# Designing an antibody Fv against a Corynebacterium pentapeptide repeat protein

The target was a pentapeptide repeat-containing protein from Corynebacterium: MYKQTPDTWFQEFAGRDISGKDFSGYDLTGINLEASICRGCSFRGAMLAWAILHNAYMKPVIASSEQLAHCEGFEADASEAVGMSL

The starting Fv, numbered sequentially along each chain, was: VH: EVQLLESGGGLVQPGGSLRLSCAASGFTISSFIMSWVRQAPGKGLEWVSAILRRTGKTYYADSVKGRFTISRDNSKNTLYLQMNSLRAEDTAVYYCAKVLSPYMPFDFWGQGTLVTVSS VL: DIQMTQSPSSLSASVGDRVTITCRASQSSETPANWYQQKPGKAPKLLIYATDKLQSGVPSRFSGSGSGTDFTLTISSLQPEDFATYYCQQFYDLKLTFGQGTKVEIK

Computed backbone of the complex, before any changes:
């Protein structure tokens, strides 16, 4: 079962440094993380369908390649420059 | 009670334009993913477009990208589909539907509105 | 892009029969499938979501299973009101995709 995502989260984190935030188990469908800094975030068991990751710093994060495959704008090369932990 | 009521269908010539409306009641459309799905006569269902909850980010099937625009007016609780450069293959019943996450089922559907593109 | 291919495209069955409809996705994923019933002149109705969960108000004779590329809708004992067209559907890579449909007709 997915945790319910607070309505404020959908726009709250774009462009922000949210390093280390634990998103485990949340339904993040459609969340806007554009240009955010997510170093050390956990997405364990989270739903990332249609999550917006353009220019997000996603290394390292706890997430599977399957979770990230359904996001918009995930750029493995840019994320790998920081270090990706799966 | 949840309701979705489509309107705006009709007969239009190839190259023409049409705007569909979907009035929602019983829920707030900006809280959910909203979508258009079409069905050509005697054919199966084809996803057309979606607009995401809260952010309003939009996505389109390749067959309509660049020609159709999904939008919503939250103050009227109404979803729209602007259809431009219409072709004969766009002839279909157009359904408005609510989509749930995380599993992405279409849990409520309107009655549909018929768009016929014919010379 | 994925394609979802249903088998069979149509079938004839009698009341009381066990009916199995399959849906095969062209790409493997952990994404679940959803199932819809549509009767002529009516909008589709959600039957099964998340591969195997019954929507509220749907009779228990409907069940779903599967994973990866292969998903199945089963009607354990077909009733007169079950003659309809059935669709599977999945979210994959920023798109929503339906199967082509399976028509269940009276034998």
């Amino acid at each position: 079962m997915y945790k319910q995502t607070p309505d404020t989260w959908f726009q709250e984190f774009a462009g922000r440094d949210i390093s280390g935030k634990d998103f485990s188990g949340y339904d993040l469908t459609g969340i806007n993380l554009e240009a955010s800094i997510c170093r050390g975030c956990s997405f364990r068991g989270a739903m990332l369908a249609w999550a917006i990751l353009h220019n997000a710093y996603m290394k390292p994060v706890i997430a599977s390649s399957e979770q990230l495959a359904h996001c918009e704008g995930f750029e493995a090369d840019a994320s790998e420059a920081v270090g990706m932990s799966l | 009670e949840v309701q979705l009521l489509e309107s705006g269908g009709g007969l239009v010539q190839p190259g023409g334009s049409l705007r569909l409306s979907c009035a929602a009641s019983g829920f707030t459309i900006s809280s959910f993913i909203m979508s258009w799905v079409r069905q050509a006569p005697g054919k199966g269902l084809e996803w057309v477009s979606a607009i995401l909850r809260r952010t309003g980010k939009t996505y389109y099937a390749d067959s309509v990208k660049g020609r159709f625009t999904i939008s919503r007016d939250n103050s009227k609780n109404t979803l729209y589909l602007q259809m431009n450069s219409l072709r004969a293959e766009d002839t279909a019943v157009y359904y408005c539907a609510k989509v749930l996450s995380p599993y992405m089922p279409f849990d409520f559907w309107g009655q549909g509105t018929l768009v016929t593109v014919s010379s | 892009d994925i394609q979802m291919t249903q088998s069979p495209s149509s079938l004839s069955a009698s009341v009381g029969d066990r009916v199995t409809i399959t849906c095969r996705a062209s790409q493997s994923s952990e994404t679940p499938a959803n199932w819809y019933q549509q009767k002529p002149g009516k909008a589709p109705k959600l039957l099964i979501y998340a591969t195997d969960k019954l929507q509220s108000g749907v009779p228990s004779r409907f069940s779903g299973s599967g994973s990866g590329t292969d998903f199945t809708l089963t009607i354990s004992s077909l009733q007169p009101e079950d003659f309809a067209t059935y669709y599977c559907q999945q979210f994959y890579d920023l798109k929503l995709t339906f199967g082509q449909g399976t028509k269940v007709e009276i034998k």

Every structure and outcome here came from computational prediction, not from measurement.

## The contacts around target W50 and D27

The first trial combined heavy R53Y with light F91I. Heavy R53 had formed a salt bridge with target D27, hydrogen-bonded to the T29 backbone and touched F10, while light F91 lay against target A49, W50 and H70. Predicted binding showed a large loss relative to the starting design, which remained the template, the best design so far. The variant could not be placed confidently on the target, so neither swap could be singled out.

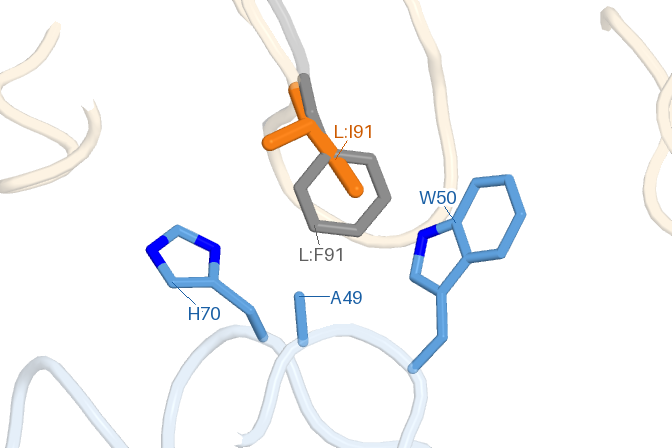
Light F91I, with the old side chain in gray, the new one in orange, and target A49, W50 and H70 in blue. In every panel, a dashed line is a polar contact in that particular model; a bond that most other predictions lack is treated as absent in the text.

Next came heavy Y59R/P102R with light E30K. Heavy Y59 had touched target W50 and hydrogen-bonded to E72, heavy P102 sat against target Y2, D27 and M47, and the backbone of light E30 bonded to target E66. This was probably a far worse binder, the prediction indicated. No reliable pose emerged, perhaps because three long, positive side chains were hard to accommodate.

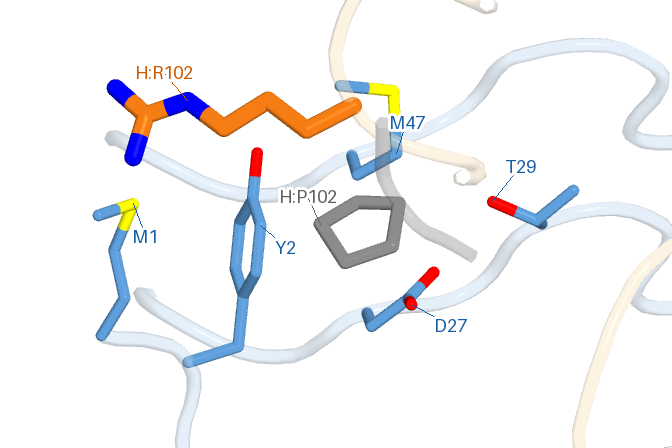
Heavy P102R beside target Y2, D27, T29 and M47.

Heavy Y59W/Y103P was tried with light L94I. Heavy Y59 spanned target W50 and E72, and heavy Y103 grazed target Y2. Light L94 touched target W50, C71 and E72, with its backbone bonded to W50. Modelled binding trailed the template's by a wide margin. The pose was uncertain, though a bulkier ring, a backbone-restricting proline and a shifted branch could each have disturbed the fit.

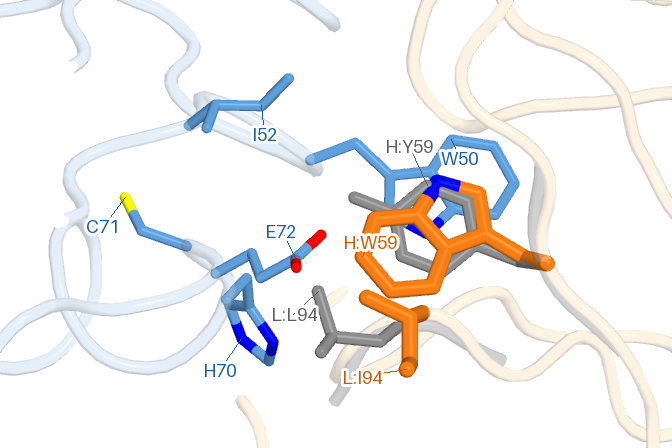
Light L94I and heavy Y59W, laid onto the template's pose, near target W50, I52, H70, C71 and E72.

Heavy R53Y returned alongside light L94F, replacing the arginine at target D27 and the leucine at target W50. The pair appeared highly detrimental to predicted binding, and gave no trustworthy pose. Both trials containing heavy Y53 had now gone badly, which cast suspicion on it without isolating it.

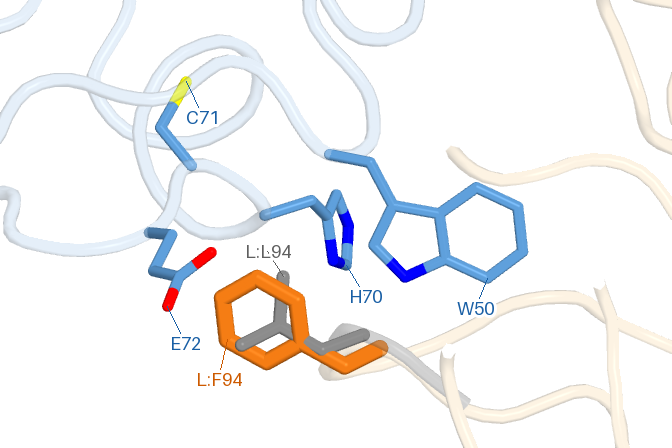
Light L94F among target W50, H70, C71 and E72.

Heavy R53H/Y59I replaced the side chains that bonded to target D27 and E72. Predicted affinity stayed about where it was, and the template was kept. Heavy H53 made no lasting contact, and heavy I59 touched only target W50. Heavy I33 and A50 left that ring, while light T31 gained a hydrogen bond to target E66. The lost polar bonds were apparently dispensable or offset elsewhere.

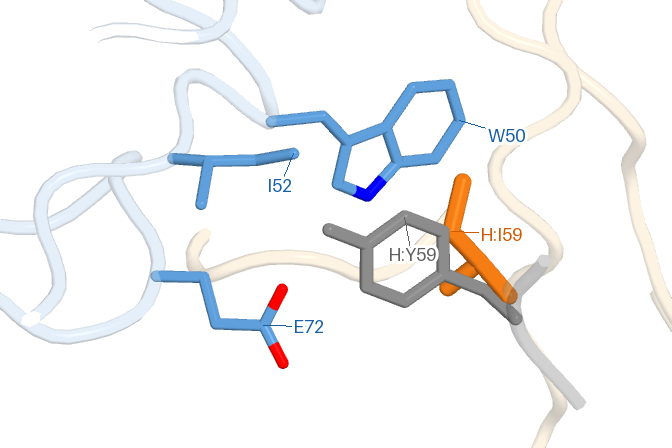
Heavy Y59I near target W50, I52 and E72.

## The loops facing target H70 and E72

The next trial paired heavy K57R with light L94R. Heavy K57 had rested on target I52 and formed a salt bridge with E72, which light L94 also touched. The computed result was a gain in binding, and this variant became the template. Heavy R57 kept both contacts. Light R94 held on to target W50 and C71 and traded E72 for H70. Elsewhere, heavy R53 left its old partners for target D7, and light Y92 reached target E66. Arginine may suit this patch because its long stem can pack while its charged tip lies near acidic residues.

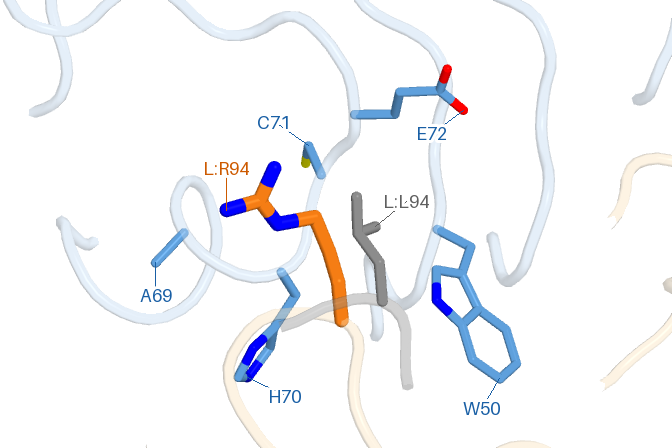
Light L94R with target W50, A69, H70, C71 and E72.

Heavy I33V and light Y92T/D93S shortened three side chains. Heavy I33 had leaned on target W50, light Y92 touched target E66 and H70, and the backbone of light D93 bonded to that histidine. The prediction pointed to a probably worse binder. Light S93 preserved the backbone bond, but heavy V33 only brushed target W50, and light T92 only brushed target H70. Thinner packing against both rings was a plausible cause.

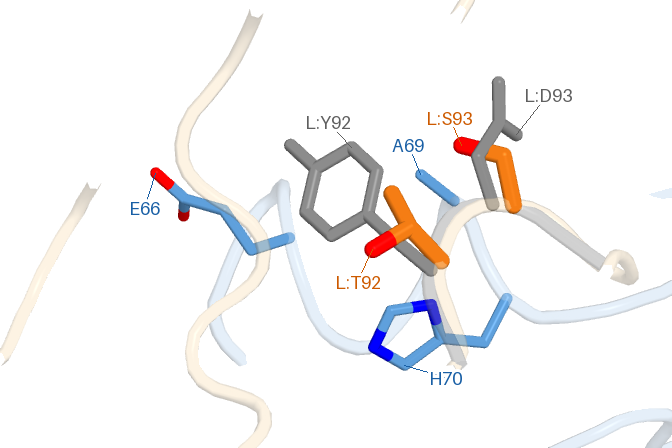
Light Y92T/D93S beside target E66, A69 and H70.

## The heavy loops and the target's N-terminal side

Heavy L52K/P102V changed a leucine lying on target W50 and the proline nestled among target Y2, D27 and M47. Predicted binding fell far behind the template's, with no dependable pose. A charge placed in a hydrophobic contact could have been costly, as could the loss of proline's rigid turn.

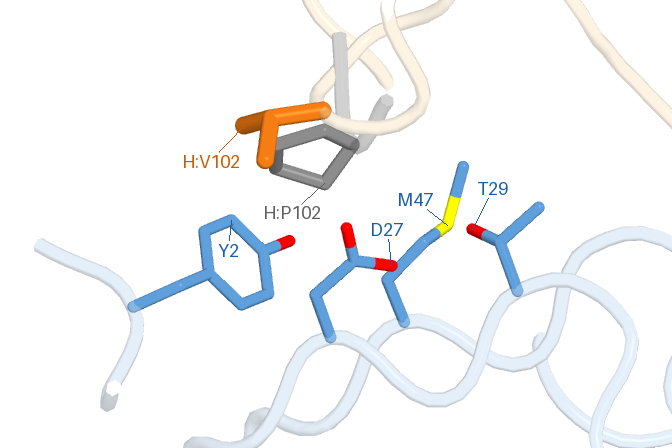
Heavy P102V, overlaid on the template's pose, with target Y2, D27, T29 and M47.

Heavy R54Y came with light Y92L. The arginine had formed a salt bridge with target D7, and the tyrosine touched target E66 and H70. Together the swaps appeared detrimental to modelled binding. Heavy Y54 hydrogen-bonded to target D7, touched F10 and bonded through its backbone to Q11, while heavy R53 returned to target D27. Light L92 kept only target H70. The new contacts may not have made up for losing both salt bridges to target D7.

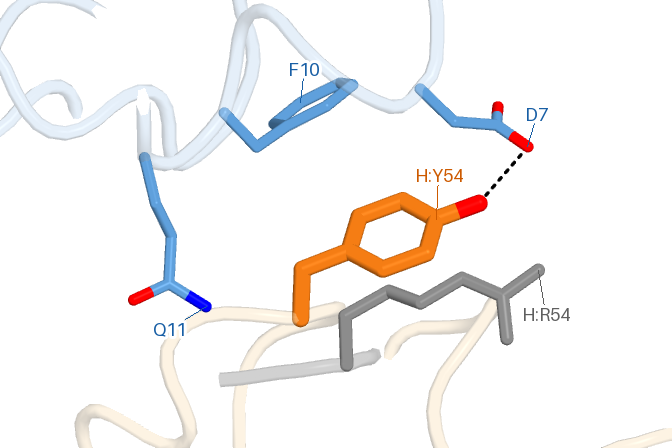
Heavy R54Y next to target D7, F10 and Q11.

Heavy A50W/P102A enlarged an alanine that just reached target W50 and trimmed the proline at target Y2, D27 and M47. Expected affinity fell sharply, and the complex could not be modelled with confidence. The tryptophan may have lacked room. Heavy P102 had also now been replaced in three severe losses, though always alongside other swaps.

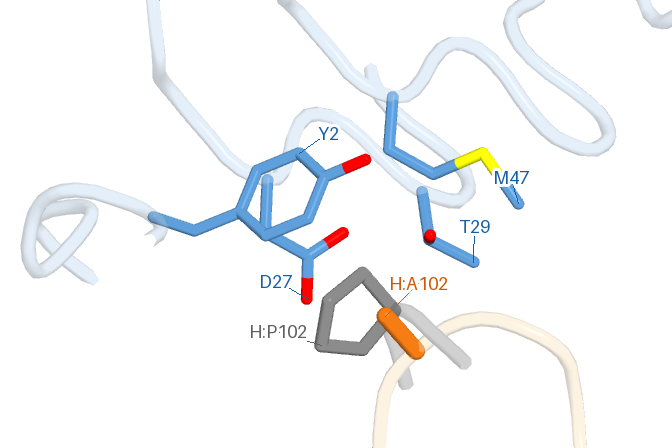
Heavy P102A, superimposed on the template's pose, near target Y2, D27, T29 and M47.

## The CDR3 loops at target W50 and H70

Heavy R53H/V99L was combined with light D93K. Heavy R53 had paired with target D7, heavy V99 had no stable contact, and light D93 bonded through its backbone to target H70. Predicted binding showed a gain, so all three swaps entered the template. Heavy H53 made no steady contact, but the longer heavy L99 reached target W50. Light K93 kept the backbone bond and added packing on target A69, while light R94 gained hydrogen bonds to the backbone of target A69 and C71. Fuller packing and one less negative charge near an acidic surface could both have helped.

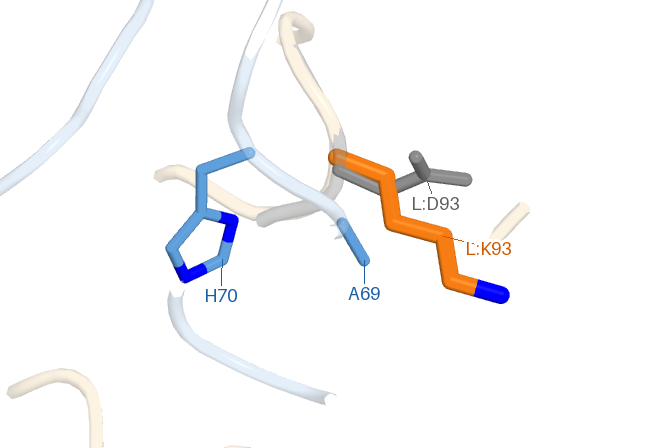
Light D93K beside target A69 and H70.

Heavy P105Y and light Y92N followed. The proline had no persistent target contact, while the tyrosine lay against target E66 and H70. The variant was predicted to be a probably better binder and became the template. Heavy Y105 also lacked a steady contact, and light N92 touched only target H70. Around them, heavy M104 reached target A49, light S28 met target E66, and the light S29 backbone bonded to target H70, although light E30 lost its backbone bond. The swapped residues' own contacts did not explain the gain, which may have come from neighbours settling differently.

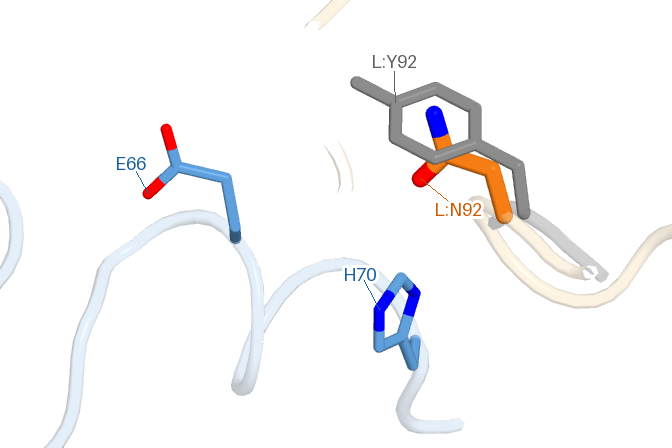
Light Y92N near target E66 and H70.

Heavy Y59N and light F91V removed two aromatic rings, the first from target W50 and E72, the second from target A49, W50 and H70. Computed binding lagged far behind the template's. Heavy N59 kept target W50 but lost E72, and light V91 lost W50 and scarcely reached its other partners. Since isoleucine had earlier been tolerated at heavy 59, the missing light-chain ring was a reasonable suspect, though unproven.

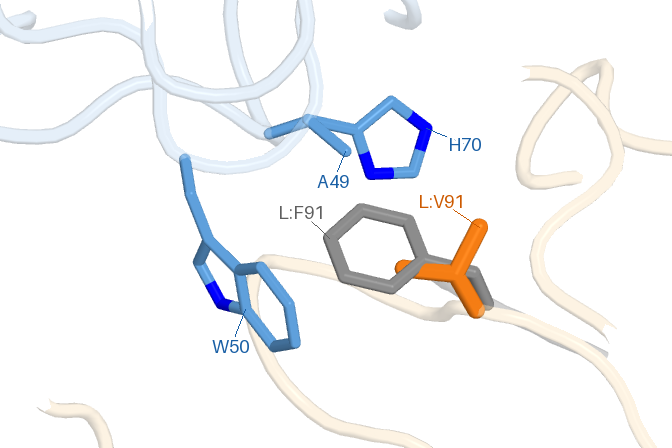
Light F91V with target A49, W50 and H70.

## The light loops along target S64 to E72

Light E30D/F91Y/R94K made three conservative swaps. Light E30 had bonded to target S64 and sat near E66, and light F91 touched target A49, W50 and H70. Light R94 packed widely and bonded to the backbone of target A69 and C71. The set appeared harmful to predicted binding. Light D30 bonded to target E66 and H70, and light Y91 to the backbone of target W50 and H70. Light K94, however, lost the bonds to target A69 and C71, suggesting that charge alone could not replace arginine's branched hydrogen-bonding tip.

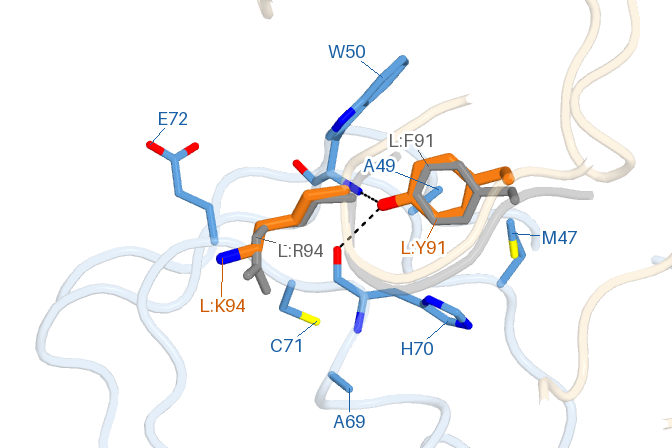
Light F91Y/R94K among target A49, W50, A69, H70 and C71.

Light S28N/E30K/F91Y altered two residues touching target E66, along with the ring at target W50 and H70. Predicted affinity fell. Light K30 formed a salt bridge with target E66 but lost the S64 bond, and light N28 barely reached E66. Light Y91 again bonded to the target backbone, while light R94 slipped off target H70. Both variants with light Y91 had lost neighbouring contacts, so its hydroxyl may have disturbed a close fit.

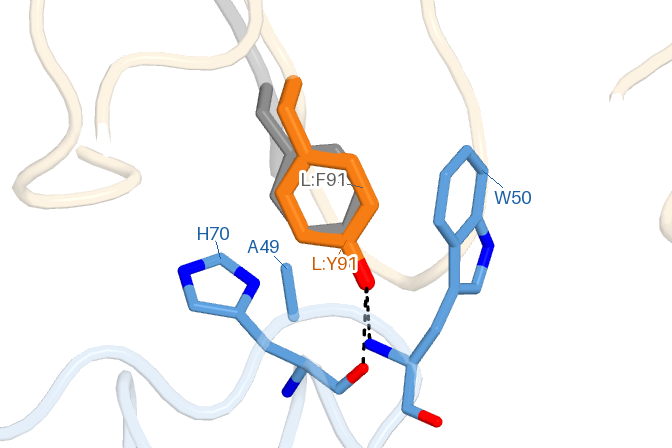
Light F91Y against target A49, W50 and H70.

Light P32G/N92Y changed a proline with no steady target contact and an asparagine resting on target H70. The modelled result was a loss in binding relative to the template. Light Y92 still touched target H70, but light S28, S29 and E30 each lost a contact. A flexible glycine or the returning bulky ring could have unsettled CDR-L1.

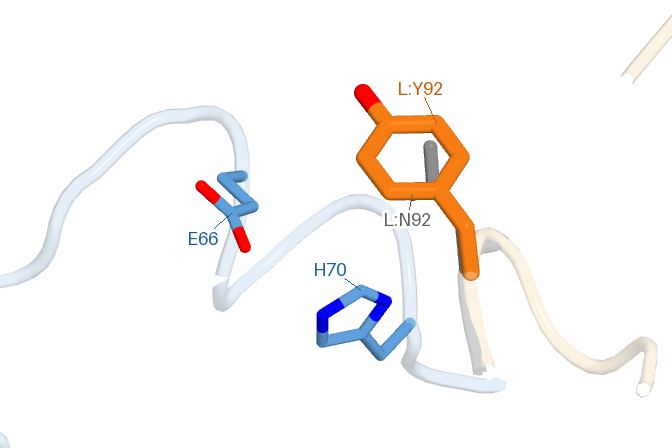
Light N92Y beside target E66 and H70.

Heavy Y103T was paired with light R94Y. Heavy Y103 had packed against target Y2, and light R94 engaged target W50 and A69 through E72. By prediction, this was probably a much worse binder. Heavy T103 lost its contact. Light Y94 retained its backbone bond to target W50 but stopped packing on that ring and lost the A69 bond. Heavy I33 also left target W50, so poorer coverage of both Y2 and W50 may have contributed.

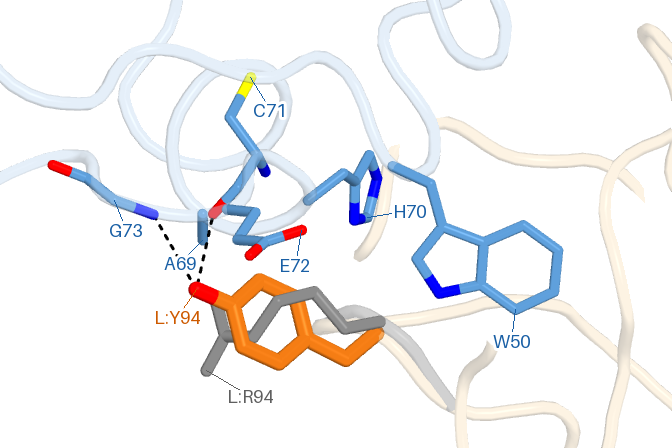
Light R94Y with target W50, A69, H70, C71 and E72.

## The interface as a whole

The best design carried heavy R53H/K57R/V99L/P105Y and light Y92N/D93K/L94R. It had a confidently modelled interface and was predicted to bind far better than the start.

Its sequence was: VH: EVQLLESGGGLVQPGGSLRLSCAASGFTISSFIMSWVRQAPGKGLEWVSAILHRTGRTYYADSVKGRFTISRDNSKNTLYLQMNSLRAEDTAVYYCAKLLSPYMYFDFWGQGTLVTVSS VL: DIQMTQSPSSLSASVGDRVTITCRASQSSETPANWYQQKPGKAPKLLIYATDKLQSGVPSRFSGSGSGTDFTLTISSLQPEDFATYYCQQFNKRKLTFGQGTKVEIK

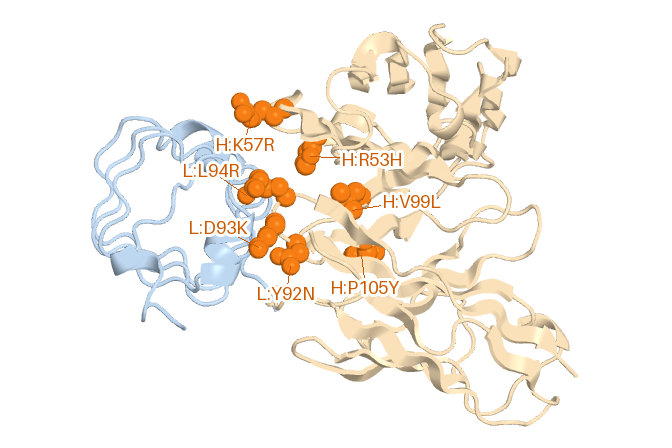
The whole final complex, with the target in pale blue, the binder in pale orange and side chains that differ from the start as orange spheres.

The predictions favored surrounding target W50 with hydrophobic side chains: heavy I33, A50, L52, Y59, L99 and M104, plus light F91. Along target A69 to E72, they favored arginine at light 94 for packing and hydrogen bonds to the backbone, with lysine at light 93 and a compact asparagine at light 92. They also favored keeping heavy P102 against target Y2, D27 and M47, and positive side chains at heavy 54 and 57 opposite target D7 and E72. Heavy 53 needed no salt bridge when it was histidine.

The changes to avoid, by these predictions, were replacing heavy P102 or light R94, shrinking light F91 or giving it a hydroxyl, putting tyrosine at heavy 53, and adding bulk at heavy 50 or charge at heavy 52. New polar bonds did not reliably help when existing contacts were lost. Every trial combined several swaps, so each preference remained an inference from those combinations.